Substitutions in a minibinder against a NifU family protein

The target is a SUF system NifU family Fe-S cluster assembly protein from Chloroflexota.

Target sequence: MDALYREAILDHYRHPRHKGTLDAADIHYHDSNPFCGDEIAIDLKVEDGKVVDAAFDGRGCAISQATASMLMEEVIGRTLDELKTWDKEYVLEMLGIEIGPVRLKCALLPLKVLKAGVWGLDEWPE

Starting binder: NAAEAVSRFTVAVFNASTDFYNEVEDVVERIAARVPDEEVERALYRILGQVQQALNDMLDRVIELEERMKRLEQQ

Co-folded model of the target and the binder:
Amino acid sequence: MDALYREAILDHYRHPRHKGTLDAADIHYHDSNPFCGDEIAIDLKVEDGKVVDAAFDGRGCAISQATASMLMEEVIGRTLDELKTWDKEYVLEMLGIEIGPVRLKCALLPLKVLKAGVWGLDEWPE
Amino acid sequence: NAAEAVSRFTVAVFNASTDFYNEVEDVVERIAARVPDEEVERALYRILGQVQQALNDMLDRVIELEERMKRLEQQ
């Protein structure tokens, strides 16, 4: 139901999970969306190819910040190989609401940062 | 109580702004698909970006009010 997804997005915006930085992060990457000015940085700690801790920081609209917050919860406990399979559909299903073309980059910026930091993939997720 | 009322107001503002943004974006897309001029198209999308920013700023102010009300109730 769309209302439940909207409430989850708002909750993650009000109460972001893992917002901040990690001391001695293994991966740190930052990027911005030049069209809306959103900025996201992600820190990861990795042990044996698995994410054991994560944090994000930055600023932006409710969509980009909530997506980053949700991804931080999803990424902990995952292998780096699993993260490579995460794509546009993964993010859109996680948000669960209709995202139009202007907000799509807001929604995708956190995943773009995550994948660029881990594998140097410098393209918007498909 | 007052804090709960503000929390419900925040939810209502977010839901209404989401609906409003989606309607405006739909109209902008339909106009942009019919306009042969790149400058007009860019202006339409710039306006849409300004709408998004204004709605997000409004949401931030309501969230600030909600946090202030929670602090007052803890005194």
């Amino acid at each position: 139901m769309d209302a439940l997804y909207r409430e989850a997005i708002l909750d993650h915006y009000r109460h972001p999970r893992h917002k901040g930085t990690l001391d001695a992060a293994d991966i740190h990457y930052h990027d911005s969306n030049p069209f809306c000015g959103d900025e996201i940085a992600i820190d990861l700690k990795v042990e044996d190819g698995k994410v054991v801790d994560a944090a994000f920081d930055g600023r932006g609209c409710a969509i980009s910040q909530a997506t980053a917050s949700m991804l931080m919860e999803e990424v902990i406990g995952r292998t780096l190989d699993e993260l490579k399979t995460w794509d546009k559909e993964y993010v859109l299903e996680m948000l669960g609401i209709e995202i139009g073309p202007v907000r799509l980059k807001c929604a995708l910026l956190p995943l773009k940062v995550l994948k660029a930091g881990v594998w140097g993939l410098d393209e918007w997720p498909e | 109580n007052a804090a709960e009322a503000v929390s419900r107001f925040t939810v209502a503002v977010f839901n209404a702004s989401t609906d409003f943004y989606n309607e405006v974006e739909d109209v902008v897309e339909r106009i942009a698909a019919r306009v042969p001029d790149e400058e007009v198209e860019r202006a339409l999308y710039r306006i849409l970006g300004q709408v998004q920013q204004a709605l997000n700023d409004m949401l931030d102010r309501v969230i600030e009010l909600e946090e202030r009300m929670k602090r007052l109730e803890q005194q």

All structures and outcomes here are computed predictions, not experimental measurements.

1. E29, in the binder's first helix, rests against target P101. Does E29L gain or lose predicted affinity relative to the starting design? Prediction: It gains affinity. L29 still sits on P101, and a nonpolar side chain probably suits the proline ring better than a carboxylate does. This mutant becomes the baseline.

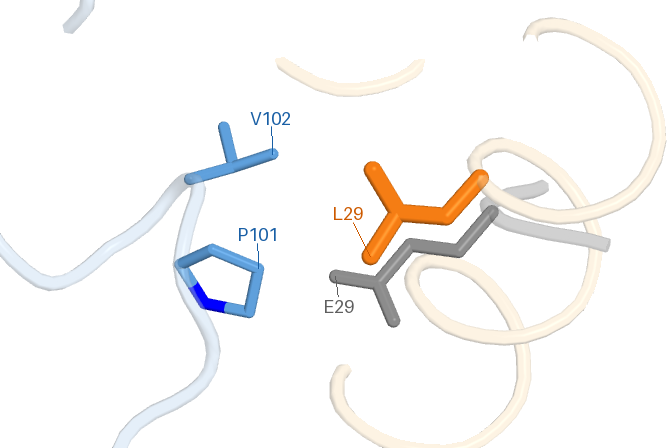
E29L beside target P101 and V102, with the old side chain in gray, the new one in orange and target residues in blue. Dashes in these pictures mark polar contacts in a single prediction; a bond that most other predictions lack is treated as absent in the text.

2. L59, in the binder's second helix, lies against target L10 and Y13. Could L59Y give a tighter modelled hold? Prediction: No, a much looser one. Y59 touches target Y13 and A62 but leaves L10, as does binder T10. This spot may favor a compact, nonpolar side chain.

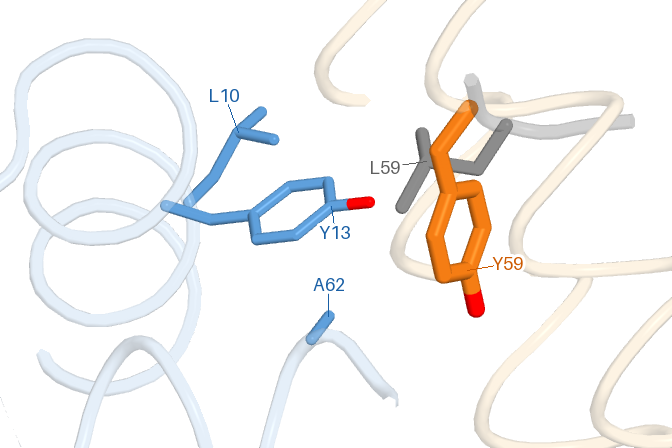
L59Y with target L10, Y13 and A62.

3. In the binder's second helix, Q52 touches and hydrogen-bonds to target R103, while E66 forms a salt bridge with target R14. Is Q52H/E66D harmful or helpful to the complex? Prediction: Helpful. H52 keeps the hydrogen bond and also meets target F35 and C61. D66 keeps the salt bridge and lies against R14, which now pairs with binder E67 too but loses binder T10. The histidine ring may fill its site better, though neither substitution can be credited separately. Both join the baseline.

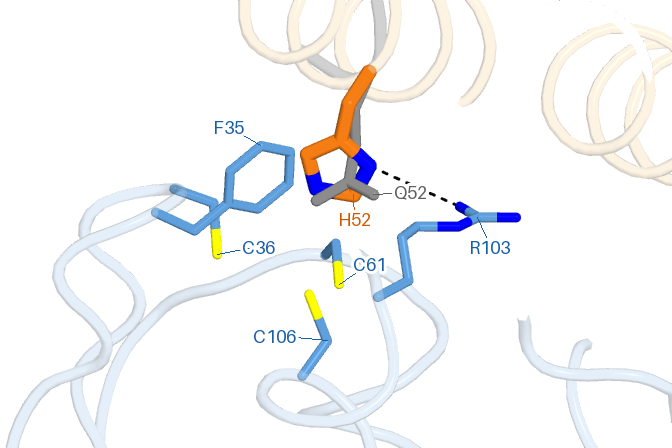
Q52H with target F35, C36, C61, R103 and C106.

4. Q50, also in the second helix, makes no lasting contact with the target. What is the verdict on Q50E? Prediction: Neutral. E50 makes none either, so the added charge probably has little to act on. The baseline keeps Q50.

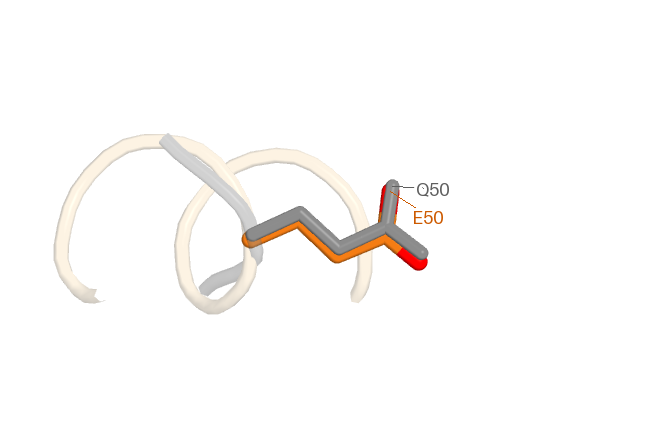
Q50E, with no target residue near enough to be drawn.

5. E25, in the first helix, touches target G100 and V102 and hydrogen-bonds to the backbone of V102 and R103. Does E25Y raise or lower predicted affinity against the baseline? Prediction: It lowers it sharply, and the mutant cannot be placed reliably on the target. A carboxylate suits exposed backbone NH groups at the start of a target helix, and tyrosine probably cannot nestle there in the same way. E25 stays.

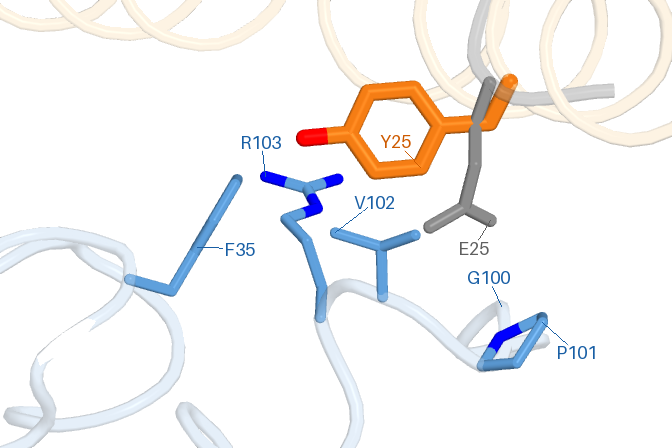
E25Y laid onto the earlier design's pose, with target F35, G100, P101, V102 and R103.

6. Binder F14, in the first helix, sits on target R6, I9 and L10, and binder I63, in the second, on target Y13 and R14. Could F14Y/I63M tighten the modelled grip? Prediction: No, the grip loosens. Y14 hydrogen-bonds to the backbone of R6 but loses I9, while M63 keeps the same partners. Binder H52 also parts from target F35. The hydroxyl may disturb a nonpolar fit, though either substitution could be responsible. Neither is kept.

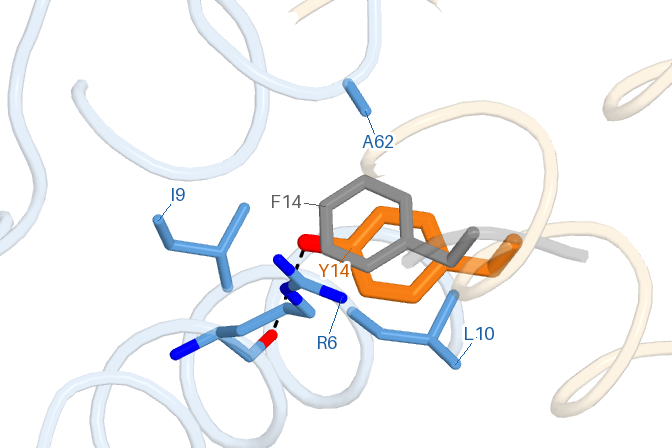
F14Y with target R6, I9, L10 and A62.

7. Binder N22, in the first helix, only grazes target E98 and R103, and binder L59 now rests on target Y13. Does N22F/L59Q help or harm the complex? Prediction: It does great harm, leaving no trustworthy binding arrangement. Phenylalanine may crowd charged neighbors, or glutamine may spoil nonpolar packing, but the two effects cannot be separated. The baseline is unchanged.

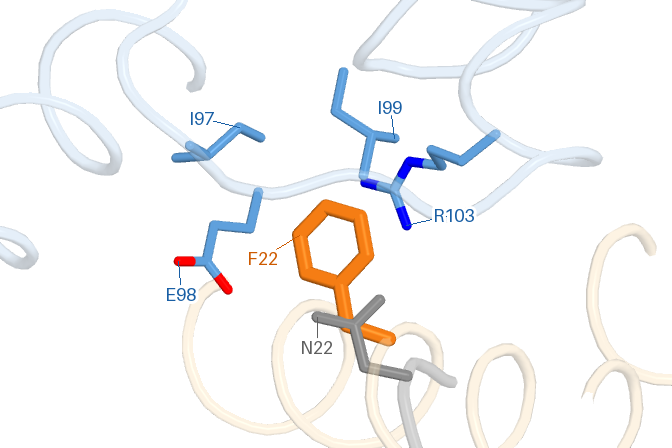
N22F with target I97, E98, I99 and R103.

8. Binder F14 spans R6, I9 and L10 on one target helix. What is the verdict on F14L? Prediction: Detrimental. L14 reaches only R6, and new contacts elsewhere, such as binder T10 on target L10, do not compensate. Leucine is nonpolar but apparently lacks the shape to cover this patch. F14 is retained.

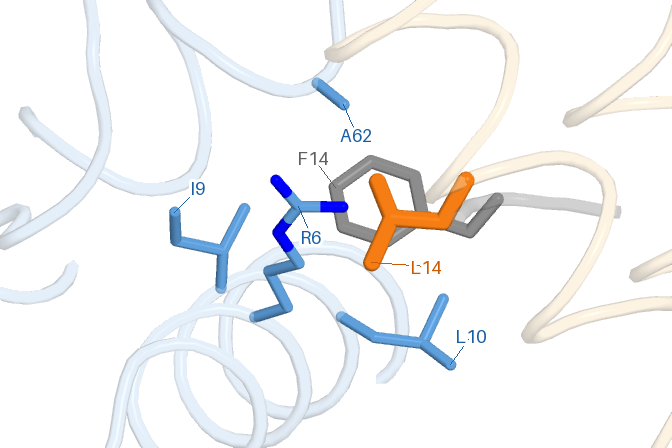
F14L with target R6, I9, L10 and A62.

9. T18, one helical turn from binder F14, touches target R6. Is affinity expected to rise or fall with T18L? Prediction: It rises. L18 keeps R6 and extends to target I63 and I97, probably burying nonpolar surface that threonine cannot reach. Binder S17 also gains a backbone hydrogen bond with target R103, while binder E25 loses its own. L18 enters the baseline.

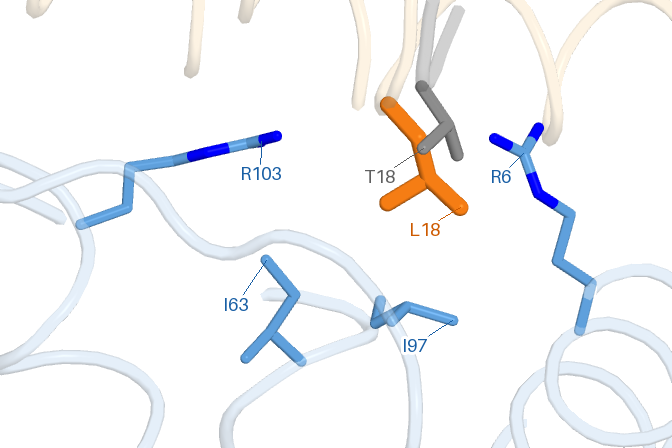
T18L with target R6, I63, I97 and R103.

10. L48, in the second helix, lies against target V102. Might L48F give a firmer predicted hold? Prediction: No, a far weaker one. F48 loses V102 and merely brushes target F35, and binder L18 slips off target I63. The rigid ring seems a poor match for a site that leucine fits. The mutant is set aside.

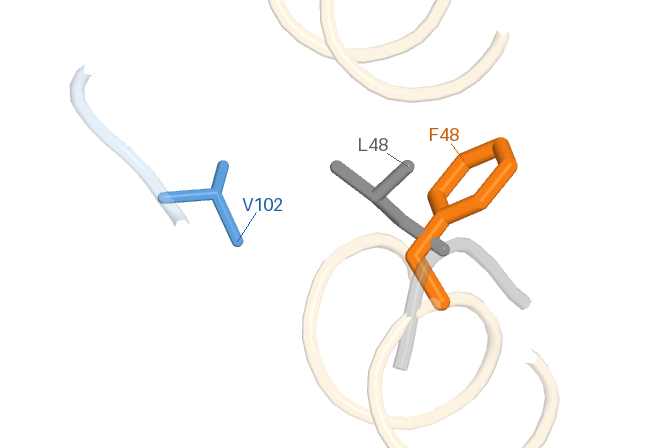
L48F beside target V102.

11. N56, in the second helix, touches target C61 and hydrogen-bonds to Y13 and the backbone of A62. Is N56V harmful or helpful? Prediction: Neither; it is roughly neutral. V56 gives up those hydrogen bonds and rests on target loop residues G60 and C61. Binder H52 switches its hydrogen bond from target R103 to D38. The new contacts may offset the lost ones, and the baseline keeps N56.

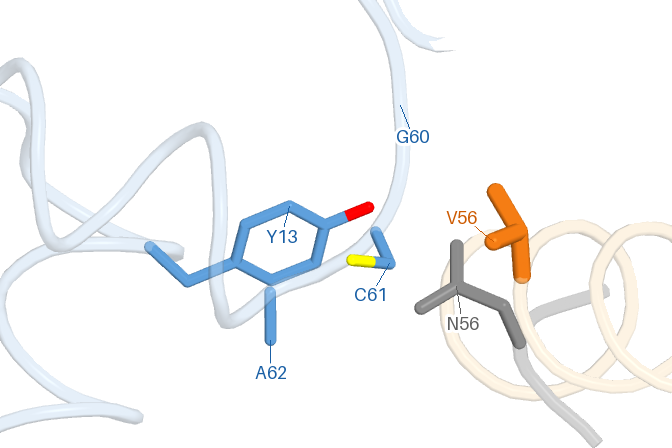
N56V with target Y13, G60, C61 and A62.

12. Binder N22 is only just within reach of target E98, G100 and R103. What is the verdict on N22D? Prediction: Neutral. D22 forms a salt bridge with R103, but the benefit may be cancelled by the cost of shedding water or by the nearby negative charge of E98. It is not carried forward.

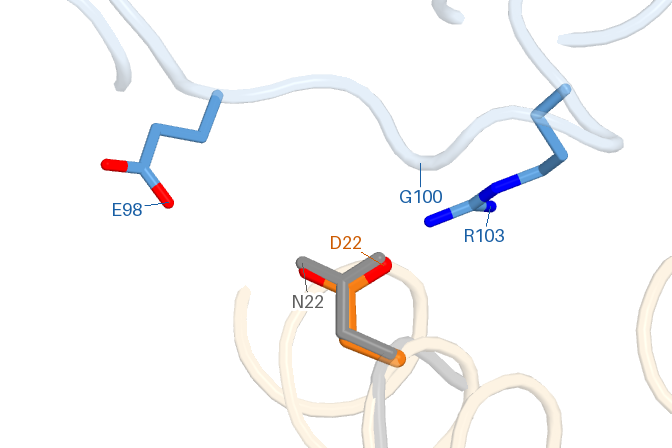
N22D with target E98, G100 and R103.

13. D60, in the second helix, hydrogen-bonds to target Y13. Does D60E gain or lose predicted affinity? Prediction: Neither gain nor loss. E60 keeps the bond and also leans on Y13, suggesting that a carboxylate of either length serves. D60 remains.

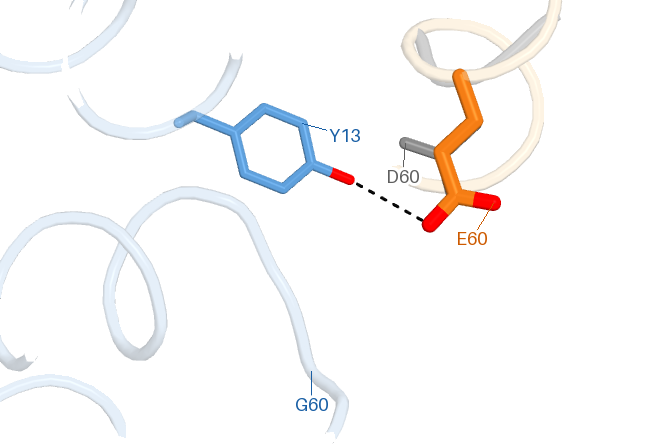
D60E with target Y13 and G60.

14. Binder F14 covers target R6, I9 and L10, while binder E25 lies against target G100 and V102. Could F14L/E25L strengthen the modelled hold? Prediction: No, it is much weaker, and no dependable pose emerges. F14L is already unfavorable alone. The larger loss here suggests that removing the carboxylate adds to the damage, in keeping with E25Y. Both substitutions are dropped.

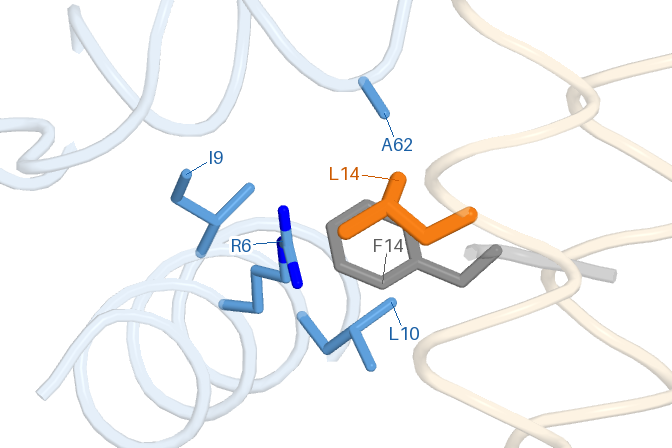
F14L with target R6, I9, L10 and A62.

15. Binder F14 sits on target R6, I9 and L10, and binder H52 meets target F35, C61 and R103, hydrogen-bonding to the last. Is F14W/H52K helpful or harmful? Prediction: Very harmful. The binder shifts, W14 touches target L10 and A62 instead, and K52 finds no stable partner. Tryptophan may be too large, and lysine may be repelled by R103, but their shares are unknown. The baseline stands.

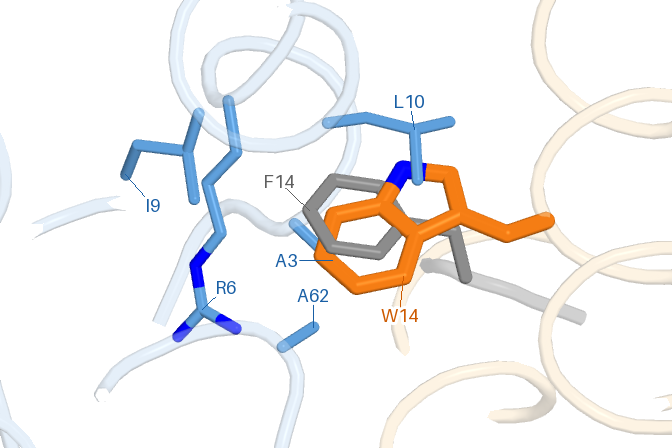
F14W with target A3, R6, I9, L10 and A62.

16. Binder F14 contacts target R6, I9 and L10, while K70, in the second helix, holds a positive charge near target R14. What is the verdict on F14M/K70R? Prediction: Strongly detrimental. M14 touches target I9, L10 and A62 but loses R6, and R70 leaves the like charges close together. Flexible methionine may replace the flat ring poorly, though these contacts do not fully explain so large a loss and K70R may contribute. Neither is adopted.

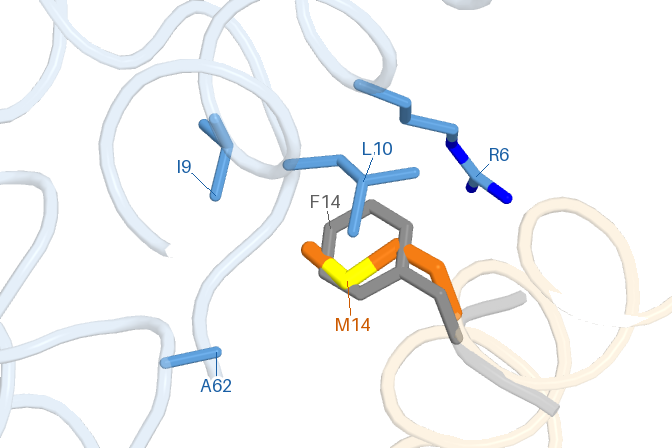
F14M with target R6, I9, L10 and A62.

The best design is the mutant from paragraph 9, carrying T18L/E29L/Q52H/E66D. It is predicted to bind far better than the starting design, with a confidently modelled interface.

Final binder: NAAEAVSRFTVAVFNASLDFYNEVEDVVLRIAARVPDEEVERALYRILGQVHQALNDMLDRVIELDERMKRLEQQ

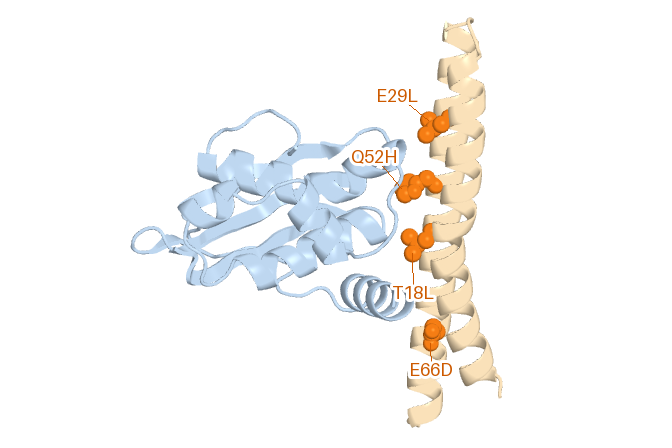
The final complex, with the target in pale blue, the binder in pale orange and side chains that differ from the start as orange spheres.

What does this target want from a binder? The predictions favor well-fitted nonpolar side chains: phenylalanine at binder position 14 over target R6, I9 and L10, and leucines at 18 against target I63 and I97, at 29 against P101 and V102, at 48 against V102 and at 59 against Y13. Every mutant that replaces F14 fares worse, though only F14L is tested alone.

Among polar binder residues, they favor glutamate at 25 beside target G100 and V102 and, as a pair, histidine at 52 near target F35, C61 and R103 with aspartate at 66 near target R14. Binder D19 and E67 also pair with target R6 and R14, respectively, but are untested. There is latitude for asparagine or aspartate at 22, glutamine or glutamate at 50, asparagine or valine at 56, and either acid at 60.

The predictions argue against aromatic rings at binder positions 25, 48 and 59, and against assuming that an extra salt bridge or hydrogen bond makes a better design.